A binding site built mostly from loops poses an awkward chemical problem: exposed backbone groups need hydrogen-bond partners, while aromatic rings and charged side chains lie close beside them. Here that surface belongs to a phosphotyrosine protein phosphatase I domain-containing protein from Bacilli, and the binder is a helical miniprotein of 64 residues. All the structures and effects described are model predictions, untested by experiment.

Target sequence: MKRVLFVCTGNTCRSPMAEAILKSKNLDGVEVKSAGVYASNGSAASANAKKVLEENQIDHHHQSSLLTGTQLEWADVVLTMTGSHKMAITGQYPQFSGKLFTLKEFVGETYDVDVVDPFGGNLYIYQETYKELDKLITKAIKKW

Starting binder: MSREERLIQAALNYLRALFFIVVRLMEENGDRAEFYNGLAPEIKHMIMFLESRQQLLRRARAAQ

Computed backbone of the complex, before any changes:
């Protein structure tokens, strides 16, 4: 059993797409959640995130969640979209630093460890972010 | 770091602290703090806008 927690800022753009992508792969023994460091509880994913998921035949009903210590304890691995997310979590929850990585560094990226932030952008930017997330998640699966 | 980047970082530091103050106020003031419940989403959106701009500026600087 591998419990994966994806984290971004508001849990409406990047981390919901990451959660949906990993869930869509239907891996045995994998559970997935997502949260935001600065999220409002109960928000839907952004319209563009939903549209990109629909374009890729992924049905995902998202409700945003503010990151909690309980979620961090539940997770076997915590994968953040950016280094800033990782630092924010480390500062608030240093006891979980051992399972905390940016998604890009987890898969061996060393130059730019941040997933592009599509917030405020058009559908094209969300499509590009989806493609990046799908590639990274495919690599991450091979490492756990 | 450019002046714009420094100002964005300072604003983010304040907004991030304010976000958790509002969350604490919501938690400490009963089951539902209707007054404070209206503030957190607004602070979240400000953080999201400034983080998006910050990423853009950092990527532009790294490309030089």
């Amino acid at each position: 059993m591998k419990r994966v927690l994806f984290v971004c800022t508001g849990n409406t753009c990047r981390s919901p797409m990451a959660e949906a992508i990993l869930k869509s792969k239907n891996l045995d023994g994998v559970e997935v959640k997502s949260a935001g460091v600065y999220a409002s509880n109960g928000s839907a994913a952004s319209a563009n995130a939903k549209k990109v998921l629909e374009e890729n035949q992924i049905d995902h009903h998202h409700q945003s969640s503010l990151l909690t210590g309980t979620q961090l304890e539940w997770a076997d691995v915590v994968l953040t979209m950016t280094g800033s997310h990782k630092m924010a979590i480390t500062g608030q929850y240093p006891q979980f630093s051992g399972k905390l990585f940016t998604l890009k560094e987890f898969v061996g990226e060393t130059y730019d460890v941040d997933v592009v932030d599509p917030f405020g952008g058009n559908l094209y930017i969300y499509q590009e972010t989806y493609k990046e997330l799908d590639k990274l998640i495919t690599k991450a699966i091979k490492k756990w | 770091m450019s002046r714009e980047e420094r100002l964005i970082q300072a604003a983010l530091n304040y907004l991030r602290a304010l976000f958790f103050i509002v969350v604490r106020l919501m938690e400490e003031n009963g089951d539902r703090a209707e007054f404070y419940n209206g503030l957190a989403p607004e602070i979240k959106h400000m953080i999201m806008f400034l983080e998006s701009r910050q990423q853009l500026l950092r990527r532009a600087r790294a490309a030089q």

The starting binder is the first lead. Its helix 1 lies against target Tyr38 and Leu66, while helix 2 runs past target Tyr38 and Thr9 to the loop spanning Asp112 to Phe119.

The first trial is Q55R, in helix 2. Binder Gln55 hydrogen-bonds to the backbone of target Val115 and Asp117 and rests against Val116 and Asp117. Computationally, the binder carrying Q55R binds far less favorably than the current lead. It has no reliable placement, so its contacts cannot be read. An amide can both donate and accept hydrogen bonds, and the longer arginine, whose side chain only donates, probably cannot match this stretch of backbone.

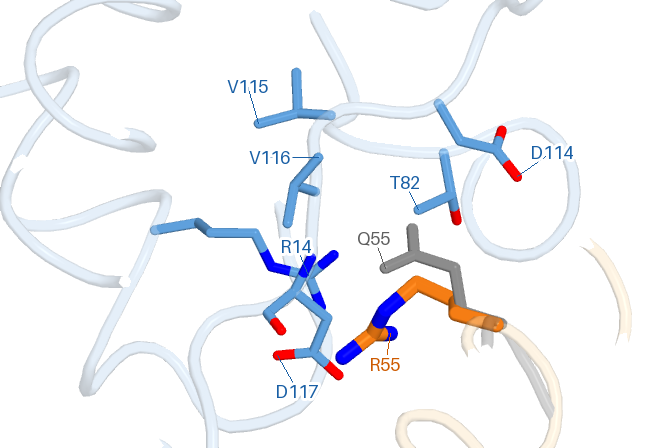
Q55R overlaid on the earlier pose near target Val115, Val116 and Asp117, with the old side chain gray, the new one orange and target residues blue. Here and below, any dashes link polar atoms that lie close in one sampled model; some don't hold up in repeat predictions, and the text doesn't count them.

F49I replaces a helix 2 ring that lies against target Phe119. With this mutation, predicted binding drops sharply, and the binder's position becomes uncertain. Isoleucine is still hydrophobic, but it is shorter and branches near the backbone, so it likely cannot offer the broad face that one ring presents to another.

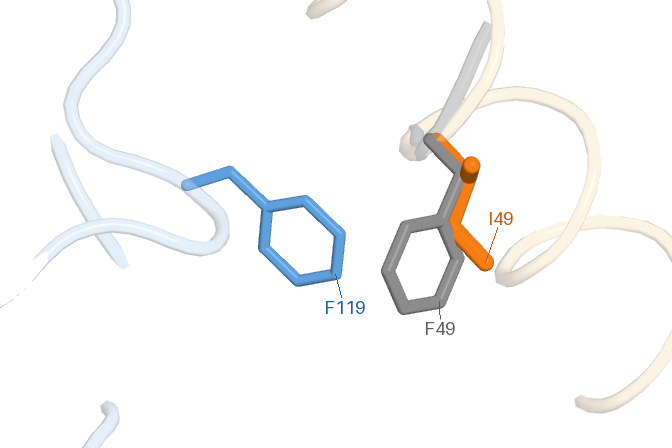
F49I overlaid on the earlier pose beside target Phe119.

Next door, binder Met48 touches target Thr9, Gly10 and Phe119, and M48W puts an indole there. The mutation greatly weakens modelled binding, leaving no trustworthy complex. The methionine sits where two target loops meet, and a large, rigid ring system may simply not fit between them.

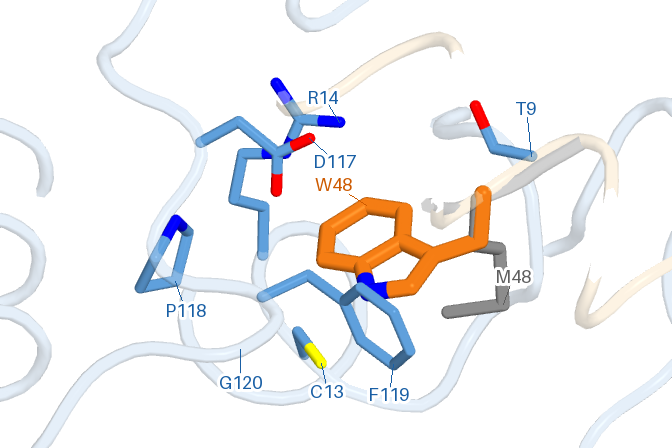
M48W superimposed on the earlier pose among target Thr9, Cys13, Arg14, Asp117 and Phe119.

M48L tries a side chain of about methionine's size against the same target residues. This variant is also computed to bind far less well than the current lead, with no dependable geometry. Excess bulk therefore cannot be the whole explanation, and I suspect that the position needs the reach and flexibility of an unbranched chain.

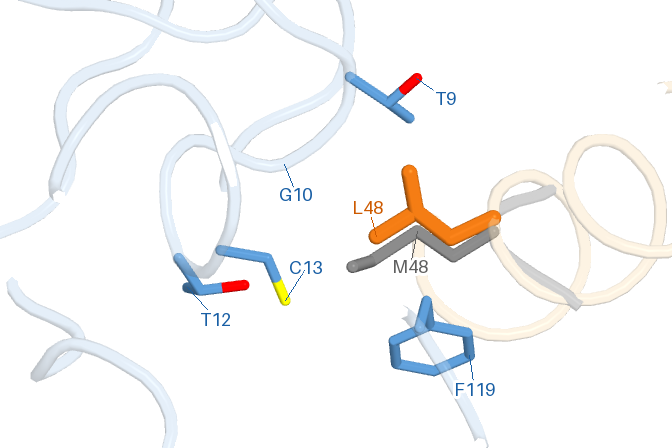
M48L superimposed on the earlier pose near target Thr9, Gly10 and Phe119.

F49L returns to the binder ring facing target Phe119. Predicted binding falls steeply, and no convincing arrangement emerges. Leucine suits a helix better than isoleucine does, yet both fare badly, which points to the missing aromatic surface as the likely common cause.

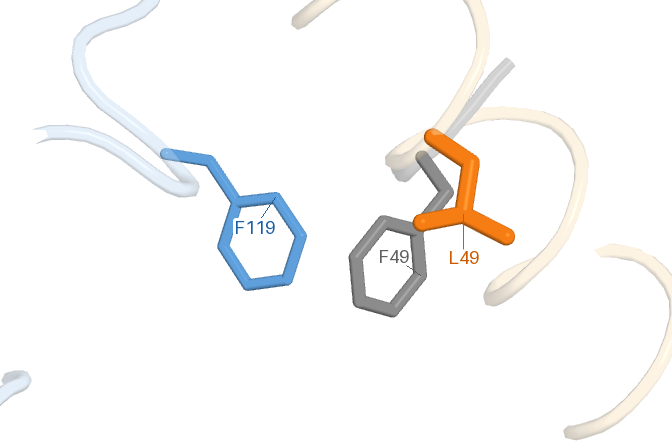
F49L beside target Phe119.

In helix 1, F19H changes a residue that spans target Tyr38 and Leu66. The mutation is expected to weaken binding severely, and the variant cannot be placed with confidence. Histidine keeps a flat ring, but a smaller and more polar one, which is probably a poor cover for this hydrophobic patch.

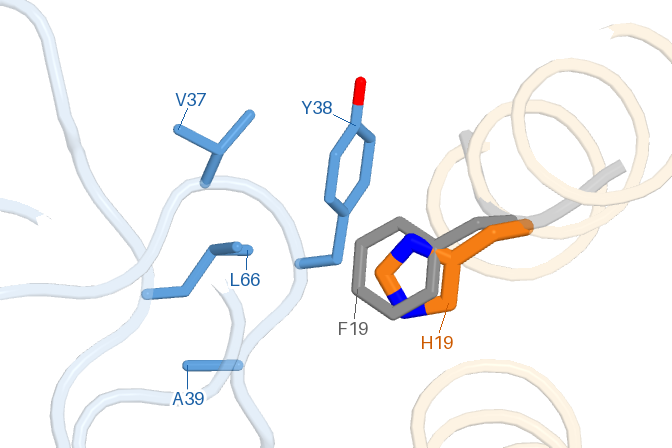
F19H laid onto the earlier pose near target Val37, Tyr38, Ala39 and Leu66.

L56R alters a helix 2 leucine that makes no consistent contact with the target. Computationally, this binder compares favorably with the current lead and takes its place, so Arg56 is carried forward. The arginine only grazes target Phe119, and the contacts do not explain the gain. It may help to trade an exposed hydrophobic group for a positive charge near an acidic loop.

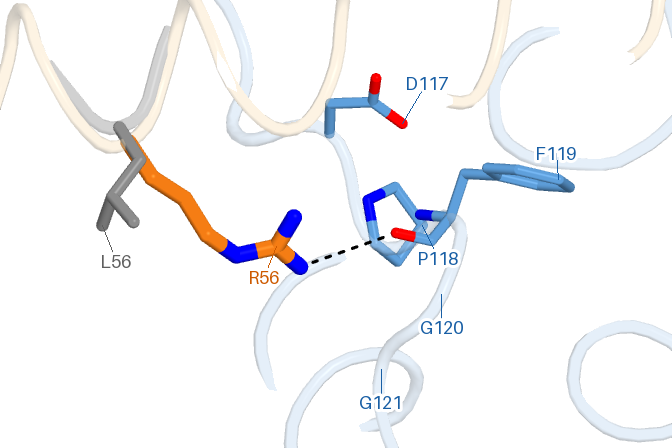
L56R alongside target Asp117, Pro118, Phe119, Gly120 and Gly121.

E51R reverses the charge of a helix 2 glutamate that sits against target Thr9 and hydrogen-bonds to it. Here predicted binding goes far down, with no well-defined complex. Arginine cannot accept a hydrogen bond as the carboxylate does, and it would bring positive charge toward target Arg14; either could contribute.

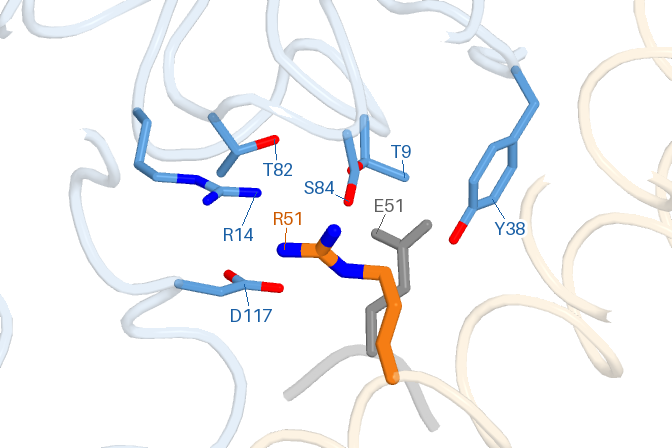
E51R with target Thr9, Arg14, Tyr38 and Asp117.

S52K lengthens a small helix 2 residue that hydrogen-bonds to the backbone of target Phe119. The mutation greatly weakens computed binding and leaves the docking unresolved. A serine can reach the target backbone only at close range, so there is probably little room for lysine.

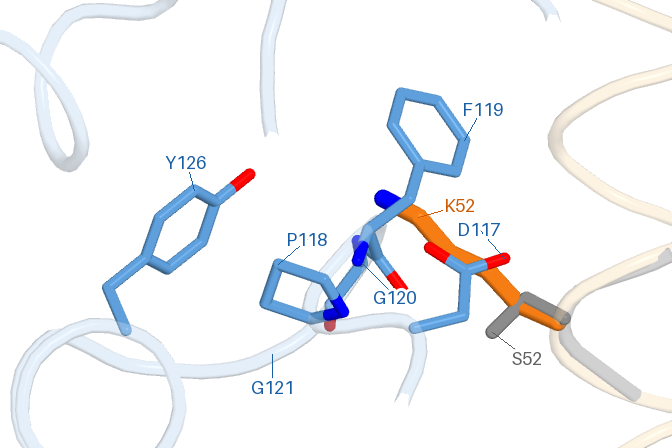
S52K overlaid on the earlier pose near target Asp117, Phe119 and Tyr126.

Q55V puts a short hydrocarbon in place of the glutamine that bonds to the backbone of target Val115 and Asp117. The variant is modelled as binding much less favorably than the current lead, and its contacts are uncertain. Valine has no polar group to offer. Taken with Q55R, this suggests that both the length and the amide of glutamine matter.

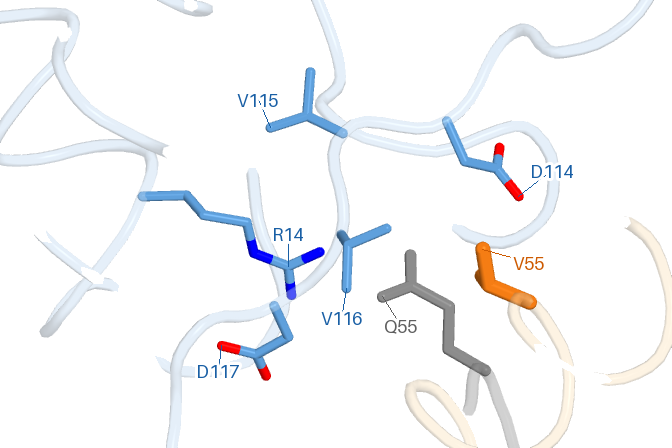
Q55V with target Arg14, Asp114, Val115, Val116 and Asp117.

F20D exchanges a helix 1 ring resting on target Tyr38 for a carboxylate. Predicted binding declines heavily, and no reliable pose remains. Lost packing and the cost of stripping water from a charge beside the tyrosine are both plausible causes, which this one substitution cannot separate.

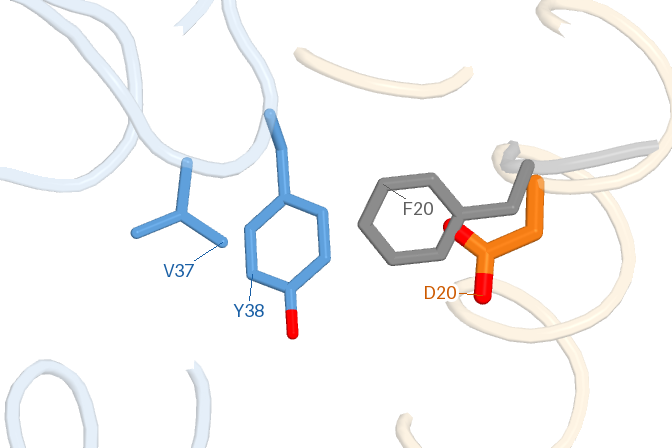
F20D laid onto the earlier pose beside target Val37 and Tyr38.

S52T adds a methyl group to the serine that bonds to the backbone of target Phe119. The mutation weakens predicted binding, though less drastically than lysine does, and Ser52 stays. Binder Thr52 hydrogen-bonds to target Asp117 instead. Binder His45 gains contact with target Phe119, while binder Gln55 loses its packing against Asp117. The extra methyl seems to redirect the hydroxyl and disturb the neighboring fit, again suggesting a tight space.

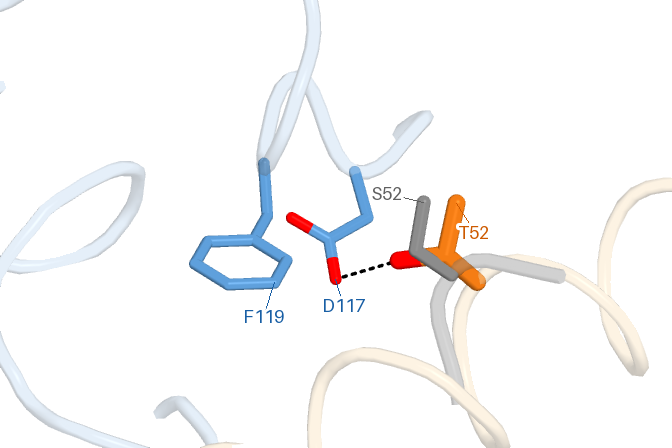
S52T with target Asp117 and Phe119.

M48I introduces a branch at the methionine, whose steady contact in the current lead is target Phe119. Computationally, this binder binds far less favorably, without a credible placement. Tryptophan, leucine and isoleucine all fare badly here, supporting the inference that a slender, flexible shape matters beyond hydrophobicity alone.

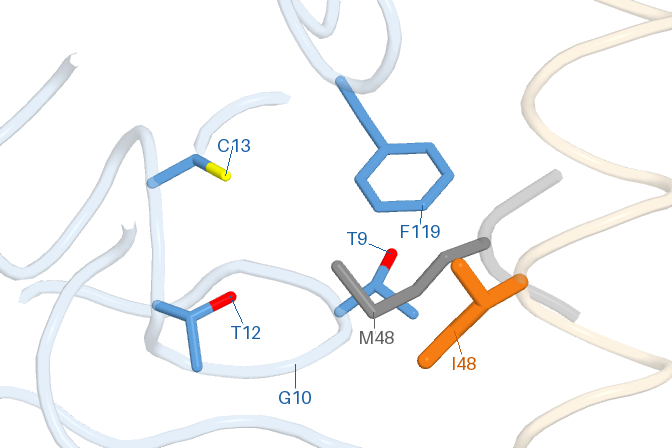
M48I with target Thr9, Gly10, Thr12, Cys13 and Phe119.

K44T shortens a helix 2 lysine that lies across target Tyr38 and Ala39. Predicted binding rises sharply, and K44T+L56R becomes the current lead. Binder Thr44 hydrogen-bonds to the backbone of target Tyr38. Elsewhere, binder Phe19 now reaches target Ala39, and binder Pro41 meets target Ser40. The smaller residue probably lets this loop settle closer while supplying a partner for its backbone.

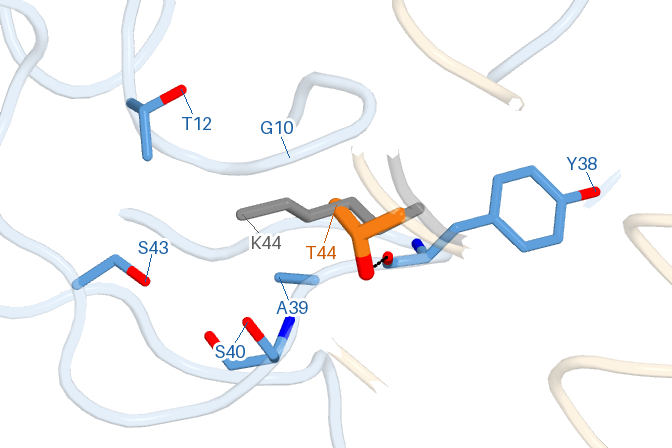
K44T near target Tyr38, Ala39 and Ser40.

T44D swaps that threonine, with its bond to the target Tyr38 backbone, for an acid of similar size. The mutation severely weakens modelled binding and gives no dependable structure, so Thr44 is retained. Shortness alone is evidently insufficient. If the threonine donates its hydrogen bond to a carbonyl, aspartate could not replace it and would bring a negative charge against that oxygen.

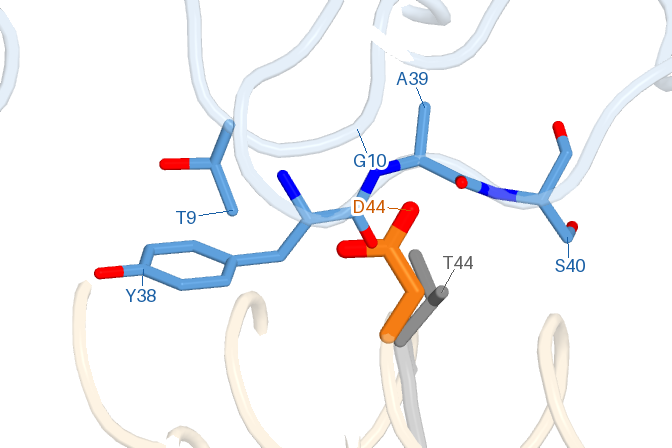
T44D superimposed on the earlier pose near target Thr9, Gly10, Tyr38, Ala39 and Ser40.

P41G removes the helix 2 proline ring that touches target Ser40. The resulting binder is computed to bind more favorably than the current lead, and the mutation is kept. Gly41 only brushes Ser40, but binder Asn37 now lies against target Asn41 and hydrogen-bonds to its backbone, and binder Phe20 gains contact with target Gln92. The benefit looks indirect: removing a rigid proline may let the helix adjust so that other residues reach the target.

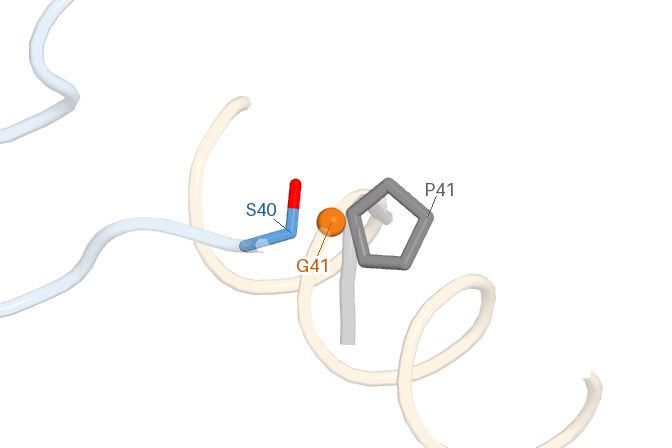
P41G beside target Ser40.

The best design overall is P41G+K44T+L56R. It is predicted to bind far better than the starting binder, and its interface is modelled with confidence.

Final binder: MSREERLIQAALNYLRALFFIVVRLMEENGDRAEFYNGLAGEITHMIMFLESRQQRLRRARAAQ

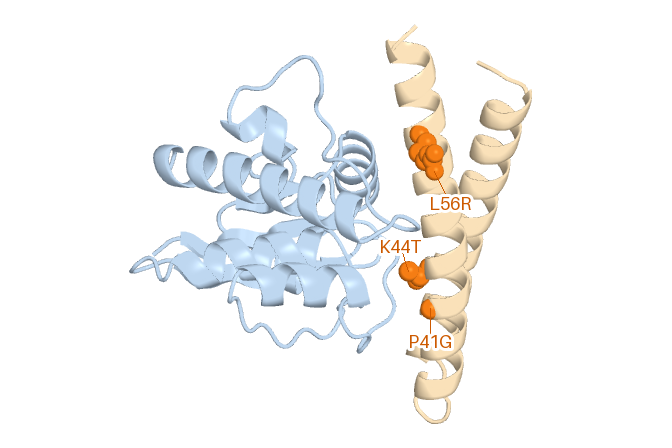
The whole final complex, with the target pale blue, the binder pale orange and the side chains that differ from the start as orange spheres.

For this target, the predictions favor hydrophobic cover for two aromatic residues. Target Tyr38 is surrounded by binder Arg16, Phe19, Phe20, Thr44 and Ile47, with Phe19 and Val23 extending the patch to target Leu66. Target Phe119 is best served by an aromatic ring at binder position 49 and a flexible methionine at 48, which also reaches target Thr9.

Around these patches, the predictions favor polar side chains of closely matched length: binder Thr44, Ser52 and Gln55 for the target's loop backbones, and Glu51 for target Thr9. Binder Asn37 and Arg59 add backbone hydrogen bonds, and Arg59 forms a salt bridge with target Asp112 despite lying near target Lys104, though neither binder position is varied here. At the margins, glycine is preferred to proline at 41, and arginine to leucine at 56. The changes to avoid are polar replacements for the helix 1 phenylalanines, aliphatic ones at 49, branching or bulk at 48, charge at 44, charge reversal at 51, enlargement of Ser52 and loss of the amide at 55.